The binder, an antibody Fv, covers a largely helical surface and adjoining loops on a DUF7660 domain-containing protein from Flavobacterium. All structures and binding effects here come from computation, not experiment.

Target sequence: MDDDSNELHDALQNIKSRSDFEAFMNALVKDYTENKETWDNDTLKSFLEALHGFNYNSENDRPSWKAFGEMLYAARLYE

Starting design: VH: QVQLQQSGPELVKPGASVKISCKASGYTFSIYYMSWVKQRPGEGPEWIGRILPYFGTISSTGKFKDKATLTADKSSNTAYIHLSSLTSEDSAVYFCARGGKWGEFAYWGQGTTLTVSS VL: DIQMTQSPASLSASVGEAVTITCRLSENVKDALAWYQQKQGKSPQLLVYRASTLAEGVPSRFSGSGSGTQFSLKINSLQPEDFGTYYCQHYYGGQYTFGGGTKLEIK

Here is the predicted structure of the unmutated complex.
């Protein structure tokens, strides 16, 4: 079982509304607090660069709560 | 280090189908796009499509929409391209390529030669 | 579809010379342009991305320039190992097109 969990994964998969996104953000902050060692991008700069790179080549031109969750989830590990 | 290992060469008859694999290691497989590229002898590379394994997001050119099906198996860190209704025009080397941070093709598999011969 | 015109299609030059390869696009791709070197029988290898950033391990004799619709790759002081085929490629908006290639032969 990977350490970033069924909880964070499940929260991401359930995003349909702003309320779901808030629940995901709570889970994301908790994951950083409890499992920081599993984040490849654990500085503000590396995380912002990951967000930028992940979205630089995106074909999605419509913002959504799910898309925001996806980029934040990936930015923990995307280098 | 990032490594992409593709399945071996294929020799098939027209009308058949083939599935080429690309096993990834050295990075978090699920959150990077994996692209497939076709290159016929004496020609330049041609992008087929890409998949983002975690989210199942697939895009491809219209030319390959009915020819190629992209899948990924997160449990084995393996991407696949399934090519159907093969003709001699499908004879080529097929590469998998992982997007780098910005979408450029930073890492390539070694290529898989497909020969469609009657 | 974004059209790409790469020139020249072939090029012959001596060791120690400098060469420039160009790539012109029908639409603005910002800096989402890469250059690859491909040796016969091998996979392409990334040389430059984001128009002008050298990929890790690429010798400094390679340089990329340009933005928008016109880009160049320059190779200073050609070495014997630089022969092969060179491709530009845009990756703008999750779409990918390669140029027609430039075959570089060294005398």
């Amino acid at each position: 079982m990977d350490d970033d969990s069924n909880e964070l994964h499940d929260a991401l998969q359930n995003i349909k509304s702003r309320s779901d996104f808030e629940a995901f953000m709570n889970a994301l902050v908790k994951d950083y607090t409890e499992n920081k060692e599993t984040w490849d991008n654990d500085t503000l700069k590396s995380f912002l660069e990951a967000l930028h790179g992940f979205n630089y080549n995106s074909e999605n031109d419509r913002p959504s709560w799910k898309a925001f969750g996806e980029m934040l989830y990936a930015a923990r590990l995307y280098e | 280090q990032v490594q992409l290992q593709q399945s071996g060469p294929e020799l098939v008859k027209p009308g058949a189908s083939v599935k080429i694999s690309c096993k990834a290691s050295g990075y978090t497989f699920s959150i990077y796009y994996m692209s497939w590229v076709k290159q016929r002898p004496g020609e330049g590379p041609e992008w087929i499509g890409r998949i983002l394994p975690y989210f199942g997001t697939i895009s491809s050119t219209g030319k390959f929409k009915d020819k190629a099906t992209l899948t990924a198996d997160k449990s084995s860190n393996t991407a696949y391209i399934h090519l159907s209704s093969l003709t001699s025009e499908d004879s080529a080397v097929y590469f998998c390529a992982r997007g780098g941070k910005w979408g450029e093709f930073a890492y390539w598999g070694q290529g898989t030669t497909l020969t469609v011969s009657s | 579809d974004i059209q790409m015109t790469q020139s020249p299609a072939s090029l012959s030059a001596s060791v120690g010379e400098a060469v420039t390869i160009t790539c012109r696009l029908s639409e603005n791709v910002k800096d989402a342009l890469a250059w690859y070197q491909q040796k016969q029988g091998k996979s392409p290898q990334l040389l430059v991305y984001r128009a002008s950033t050298l990929a890790e391990g690429v010798p400094s004799r390679f340089s990329g320039s340009g933005s928008g619709t016109q880009f160049s790759l320059k190779i200073n002081s050609l070495q014997p190992e630089d022969f092969g085929t060179y491709y530009c490629q845009h990756y703008y908006g999750g779409q990918y097109t390669f140029g027609g290639g430039t075959k570089l032969e060294i005398k």

Numbering runs sequentially along each chain, and binder residues are marked VH or VL.

## Trial 1

Problem: What does VH W102H, in CDR-H3, do to the starting design?

Solution: Predicted affinity falls sharply. VH Trp102 lies against target His52, Gly53 and Tyr56, whereas the histidine variant cannot be placed reliably. The smaller, more polar ring probably covers this patch poorly.

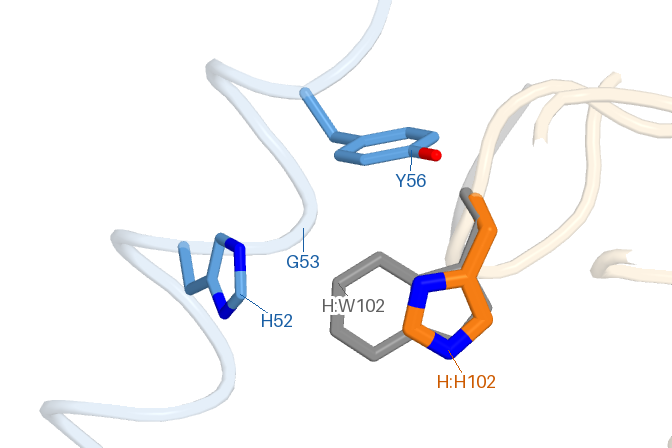
VH W102H, overlaid on the earlier pose, with the old side chain gray, the new one orange and target His52, Gly53 and Tyr56 blue. These views use one predicted model apiece and draw its polar contacts as dashes; the text follows the consensus of the predictions, so the two can differ.

## Trial 2

Problem: How does VL Y96L, in CDR-L3, fare?

Solution: It ranks lower. The tyrosine hydrogen-bonds to target Asn57, while leucine has no hydroxyl to offer and makes no lasting contact.

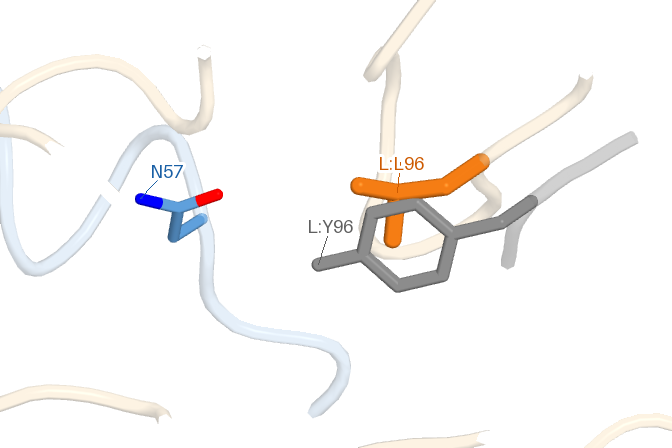
VL Y96L beside target Asn57.

## Trial 3

Problem: What follows from VH Y54K, in CDR-H2?

Solution: Predicted binding is about level, so tyrosine stays. Lysine keeps the hydrogen bond to target His9 and the packing with Tyr73, but lets go of Leu12. Target Asn57 gains contact with VH Tyr33 and loses its bond to VL Gly94. The aromatic ring appears dispensable.

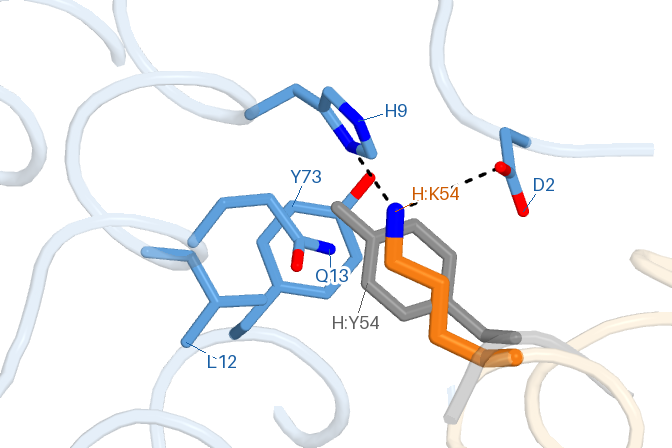
VH Y54K with target His9, Leu12 and Tyr73.

## Trial 4

Problem: What is the effect of VH R50N, in CDR-H2?

Solution: The mutation is expected to hurt. Arginine hydrogen-bonds to the backbone of target Asn57. Asparagine, though polar, holds no steady contact and is probably too short.

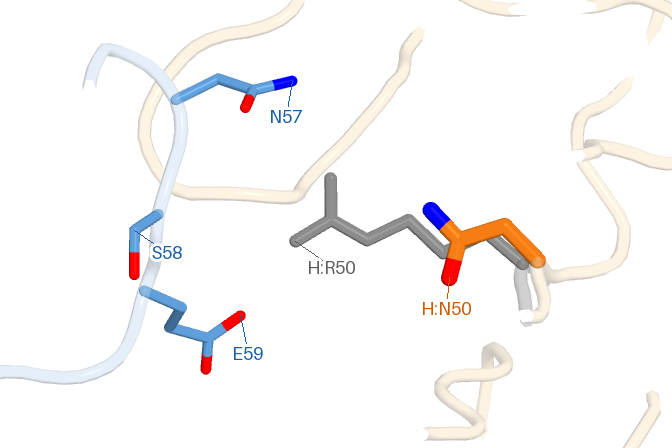
VH R50N near target Asn57, Ser58 and Glu59.

## Trial 5

Problem: Where does VH K101G, in CDR-H3, rank?

Solution: Far lower. Lysine forms a salt bridge with target Glu49, touches Glu79 and bonds through its backbone to Tyr78. With glycine, no dependable binding arrangement emerges, plausibly because the charge is gone and the loop is more flexible.

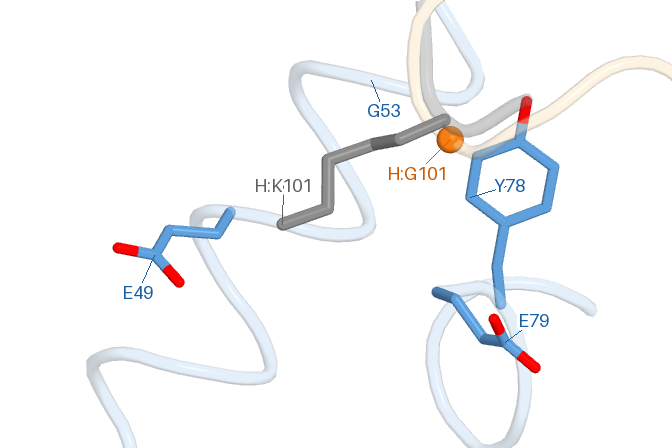
VH K101G with target Glu49, Tyr78 and Glu79.

## Trial 6

Problem: What happens with VL G93S, in CDR-L3?

Solution: The ranking hardly moves, and glycine is retained. Glycine only grazes target Asn57, Ser58 and Glu59, and serine brushes the last two, so little seems to be at stake.

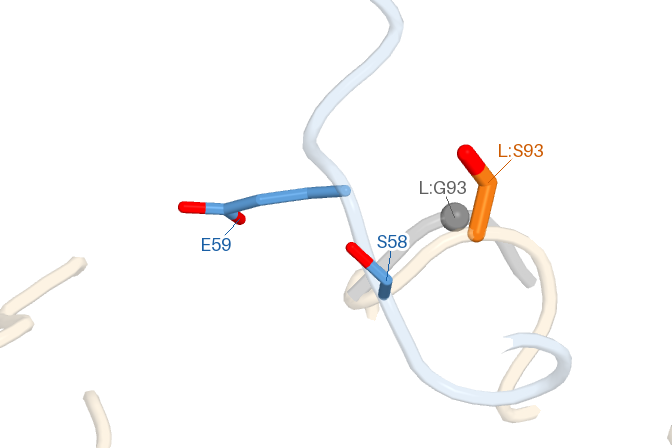
VL G93S near target Ser58 and Glu59.

## Trial 7

Problem: And VL G94R, one position along?

Solution: It is predicted to diminish binding greatly. The glycine makes a backbone-to-backbone hydrogen bond with target Asn57, and the arginine variant's placement is uncertain. Such a close approach may leave no room for a long side chain, or require a backbone shape that favors glycine.

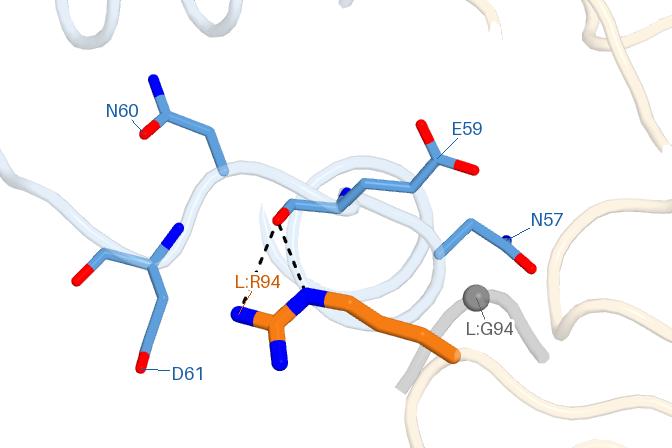
VL G94R with target Asn57, Glu59, Asn60 and Asp61.

## Trial 8

Problem: How does VH Y54N, in CDR-H2, compare?

Solution: Predicted affinity rises, and this becomes the working design. Asparagine trades tyrosine's contacts with target His9, Leu12 and Tyr73 for hydrogen bonds to Gln13 and Glu70, as its amide can both donate and accept. Nearby, VH Ser30 bonds to target Asp3, VH Ile31 reaches target Tyr73 and VH Phe55 meets target Gln13. A residue shorter than tyrosine or lysine may let these neighbors settle closer.

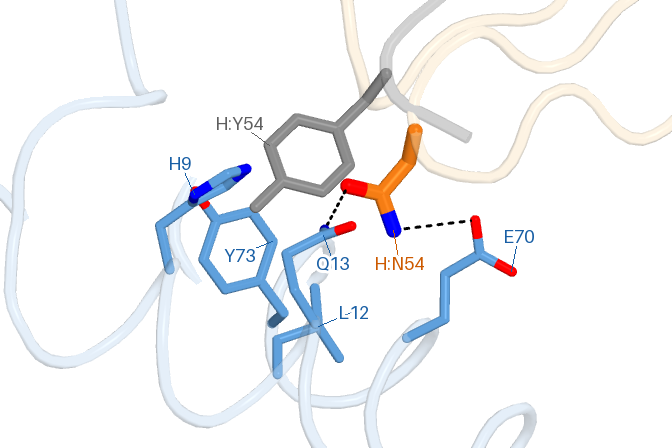
VH Y54N with target His9, Leu12, Gln13, Glu70 and Tyr73.

## Trial 9

Problem: What does VH L52T, in CDR-H2, do to the working design?

Solution: It ranks much lower. Leucine just skims target Phe54 and Glu70, and threonine keeps no steady contact. VH Asn54 loses both hydrogen bonds and VH Phe55 leaves target Gln13, although VL Ala32 gains a backbone bond to target Tyr56. The short, branched side chain may unsettle the loop.

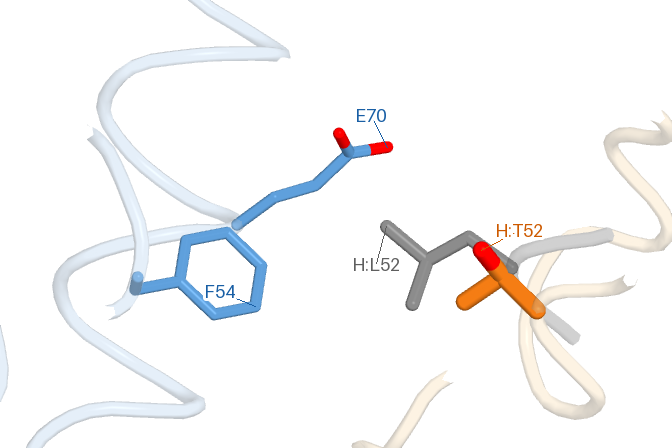
VH L52T near target Phe54 and Glu70.

## Trial 10

Problem: What comes of VL Q95R, in CDR-L3?

Solution: Predicted binding is essentially unchanged, and the mutation is not kept. Glutamine scarcely reaches target Glu59, and arginine forms no lasting salt bridge despite its opposite charge. The bond from VH Ser30 to target Asp3 disappears at little apparent cost.

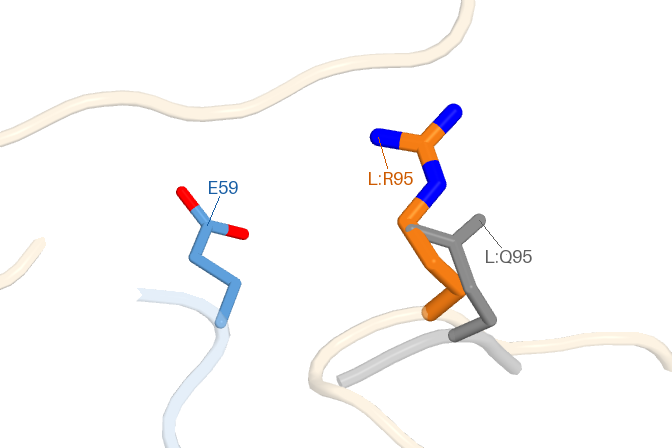
VL Q95R near target Glu59.

## Trial 11

Problem: How does VH T28N, in CDR-H1, perform?

Solution: It ranks about the same, so threonine remains. Both residues rest against target Leu77. Target Asp3 loses contact with this position and with VH Ser30, suggesting that it contributes little.

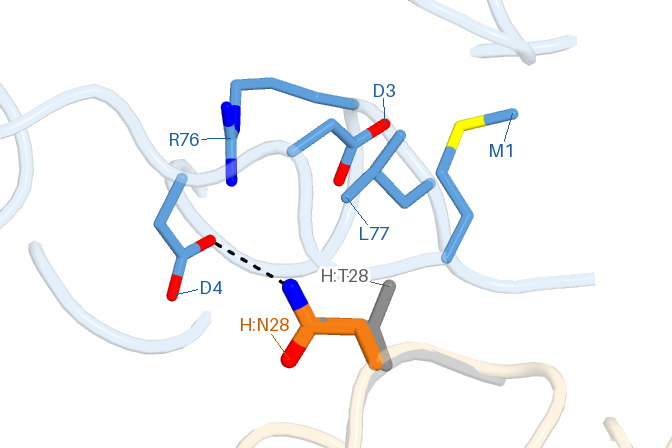
VH T28N with target Asp3 and Leu77.

## Trial 12

Problem: What is the result of VH W102L, in CDR-H3?

Solution: It is expected to hurt badly. Leucine keeps target Tyr56 but gives up His52 and Gly53, and VH Lys101 stops packing against target Glu49 and Tyr78. Taken with the histidine result, this suggests that neither a small ring nor a hydrophobic chain replaces tryptophan's broad face.

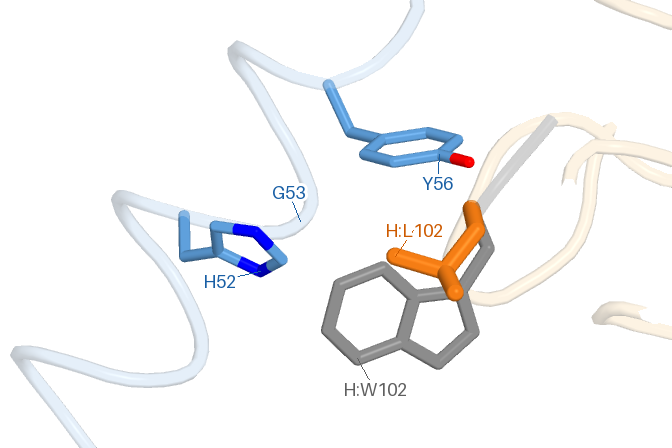
VH W102L with target His52, Gly53 and Tyr56.

## Trial 13

Problem: What does VH L52R, in CDR-H2, bring?

Solution: It is predicted to boost binding and joins VH Y54N in the working design. Where leucine was barely in range, arginine packs against target Phe54 and forms a salt bridge with Glu70. VL Gly94 also regains a backbone bond to target Asn57. The hydrogen bonds of VH Asn54 and VH Ser30 are lost, but arginine's reach and charge apparently outweigh them.

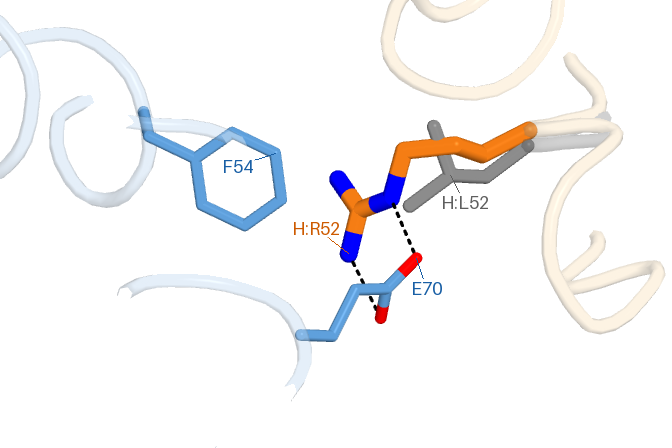
VH L52R with target Phe54 and Glu70.

## Trial 14

Problem: What is expected of VL D31S, in CDR-L1?

Solution: Predicted affinity falls. Aspartate hydrogen-bonds to target Tyr56, and the shorter serine does not. VL Gly94 and VL Tyr96 also release target Asn57. New bonds from VH Ser30 to target Asp3 and VH Asn54 to target Glu70 seem not to compensate.

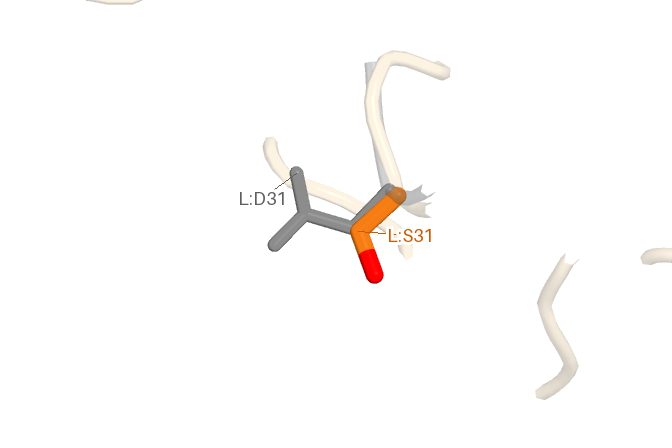
VL D31S, with the old binder overlaid on the new pose and no target residue near enough to draw.

## Trial 15

Problem: How does VL A32V, in CDR-L1, turn out?

Solution: It ranks lower. Valine, like alanine, touches target Tyr56, but VH Lys101 loses its salt bridge to target Glu49 and VH Gly100 its backbone bond to target Tyr78. Contacts appear elsewhere, including VH Lys74 with target Gln13, so the added bulk may tilt the binder.

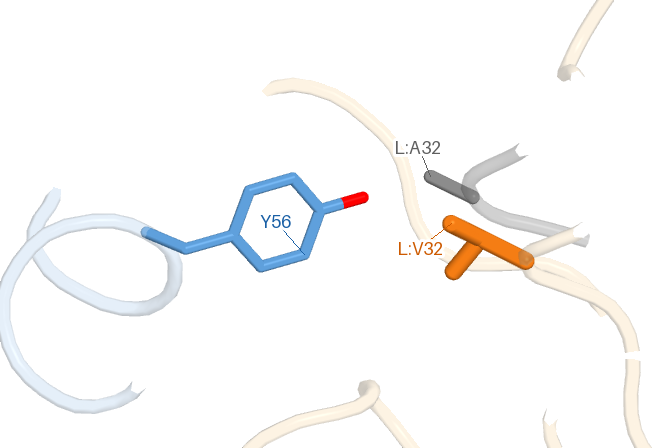
VL A32V beside target Tyr56.

## Trial 16

Problem: What changes with VH K101R, in CDR-H3?

Solution: Predicted affinity holds steady, and lysine is kept. Arginine preserves the salt bridge to target Glu49 and the contacts with Tyr78 and Glu79, adding a hydrogen bond to the Tyr78 backbone. Target Asn57 gains a bond from VH Arg50 and loses one from VL Gly94. Either long, positive side chain seems to serve.

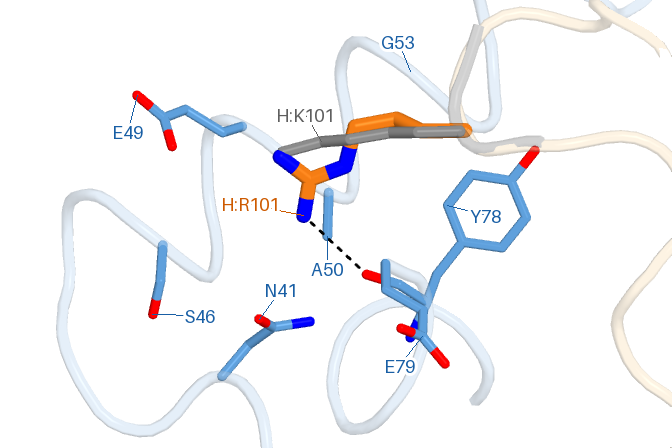
VH K101R with target Glu49, Tyr78 and Glu79.

## What the predictions favor

The best design carries VH Y54N and VH L52R. It ranks far higher than the start, with moderate confidence in its modelled interface.

Final design: VH: QVQLQQSGPELVKPGASVKISCKASGYTFSIYYMSWVKQRPGEGPEWIGRIRPNFGTISSTGKFKDKATLTADKSSNTAYIHLSSLTSEDSAVYFCARGGKWGEFAYWGQGTTLTVSS VL: DIQMTQSPASLSASVGEAVTITCRLSENVKDALAWYQQKQGKSPQLLVYRASTLAEGVPSRFSGSGSGTQFSLKINSLQPEDFGTYYCQHYYGGQYTFGGGTKLEIK

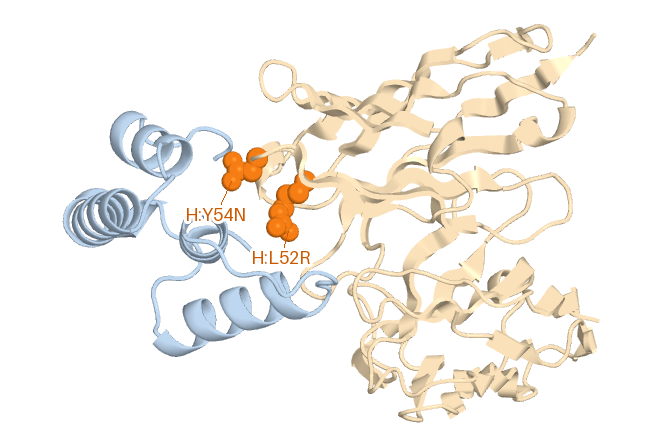
The whole final complex, with the target pale blue, the binder pale orange and the mutated side chains as orange spheres.

The predictions favor tryptophan at VH 102 over target His52, Gly53 and Tyr56, and long, positive side chains at VH 101 and VH 52 for target Glu49 and Glu70. Asparagine is preferred at VH 54, though it has no steady target contact in the final model. VH Ile31, Tyr32 and Phe55 supply further packing but are never varied.

Target Tyr56 and Asn57 favor hydrogen-bond partners that reach them, namely VL Asp31, VL Tyr96 and VH Arg50, with small residues close by at VL Ala32 and VL Gly94. Avoid enlarging those two, removing the hydrogen-bonding groups, or shrinking VH 52, 101 or 102. VH 28, VL 93 and VL 95 tolerate the mutations tried, with no predicted gain.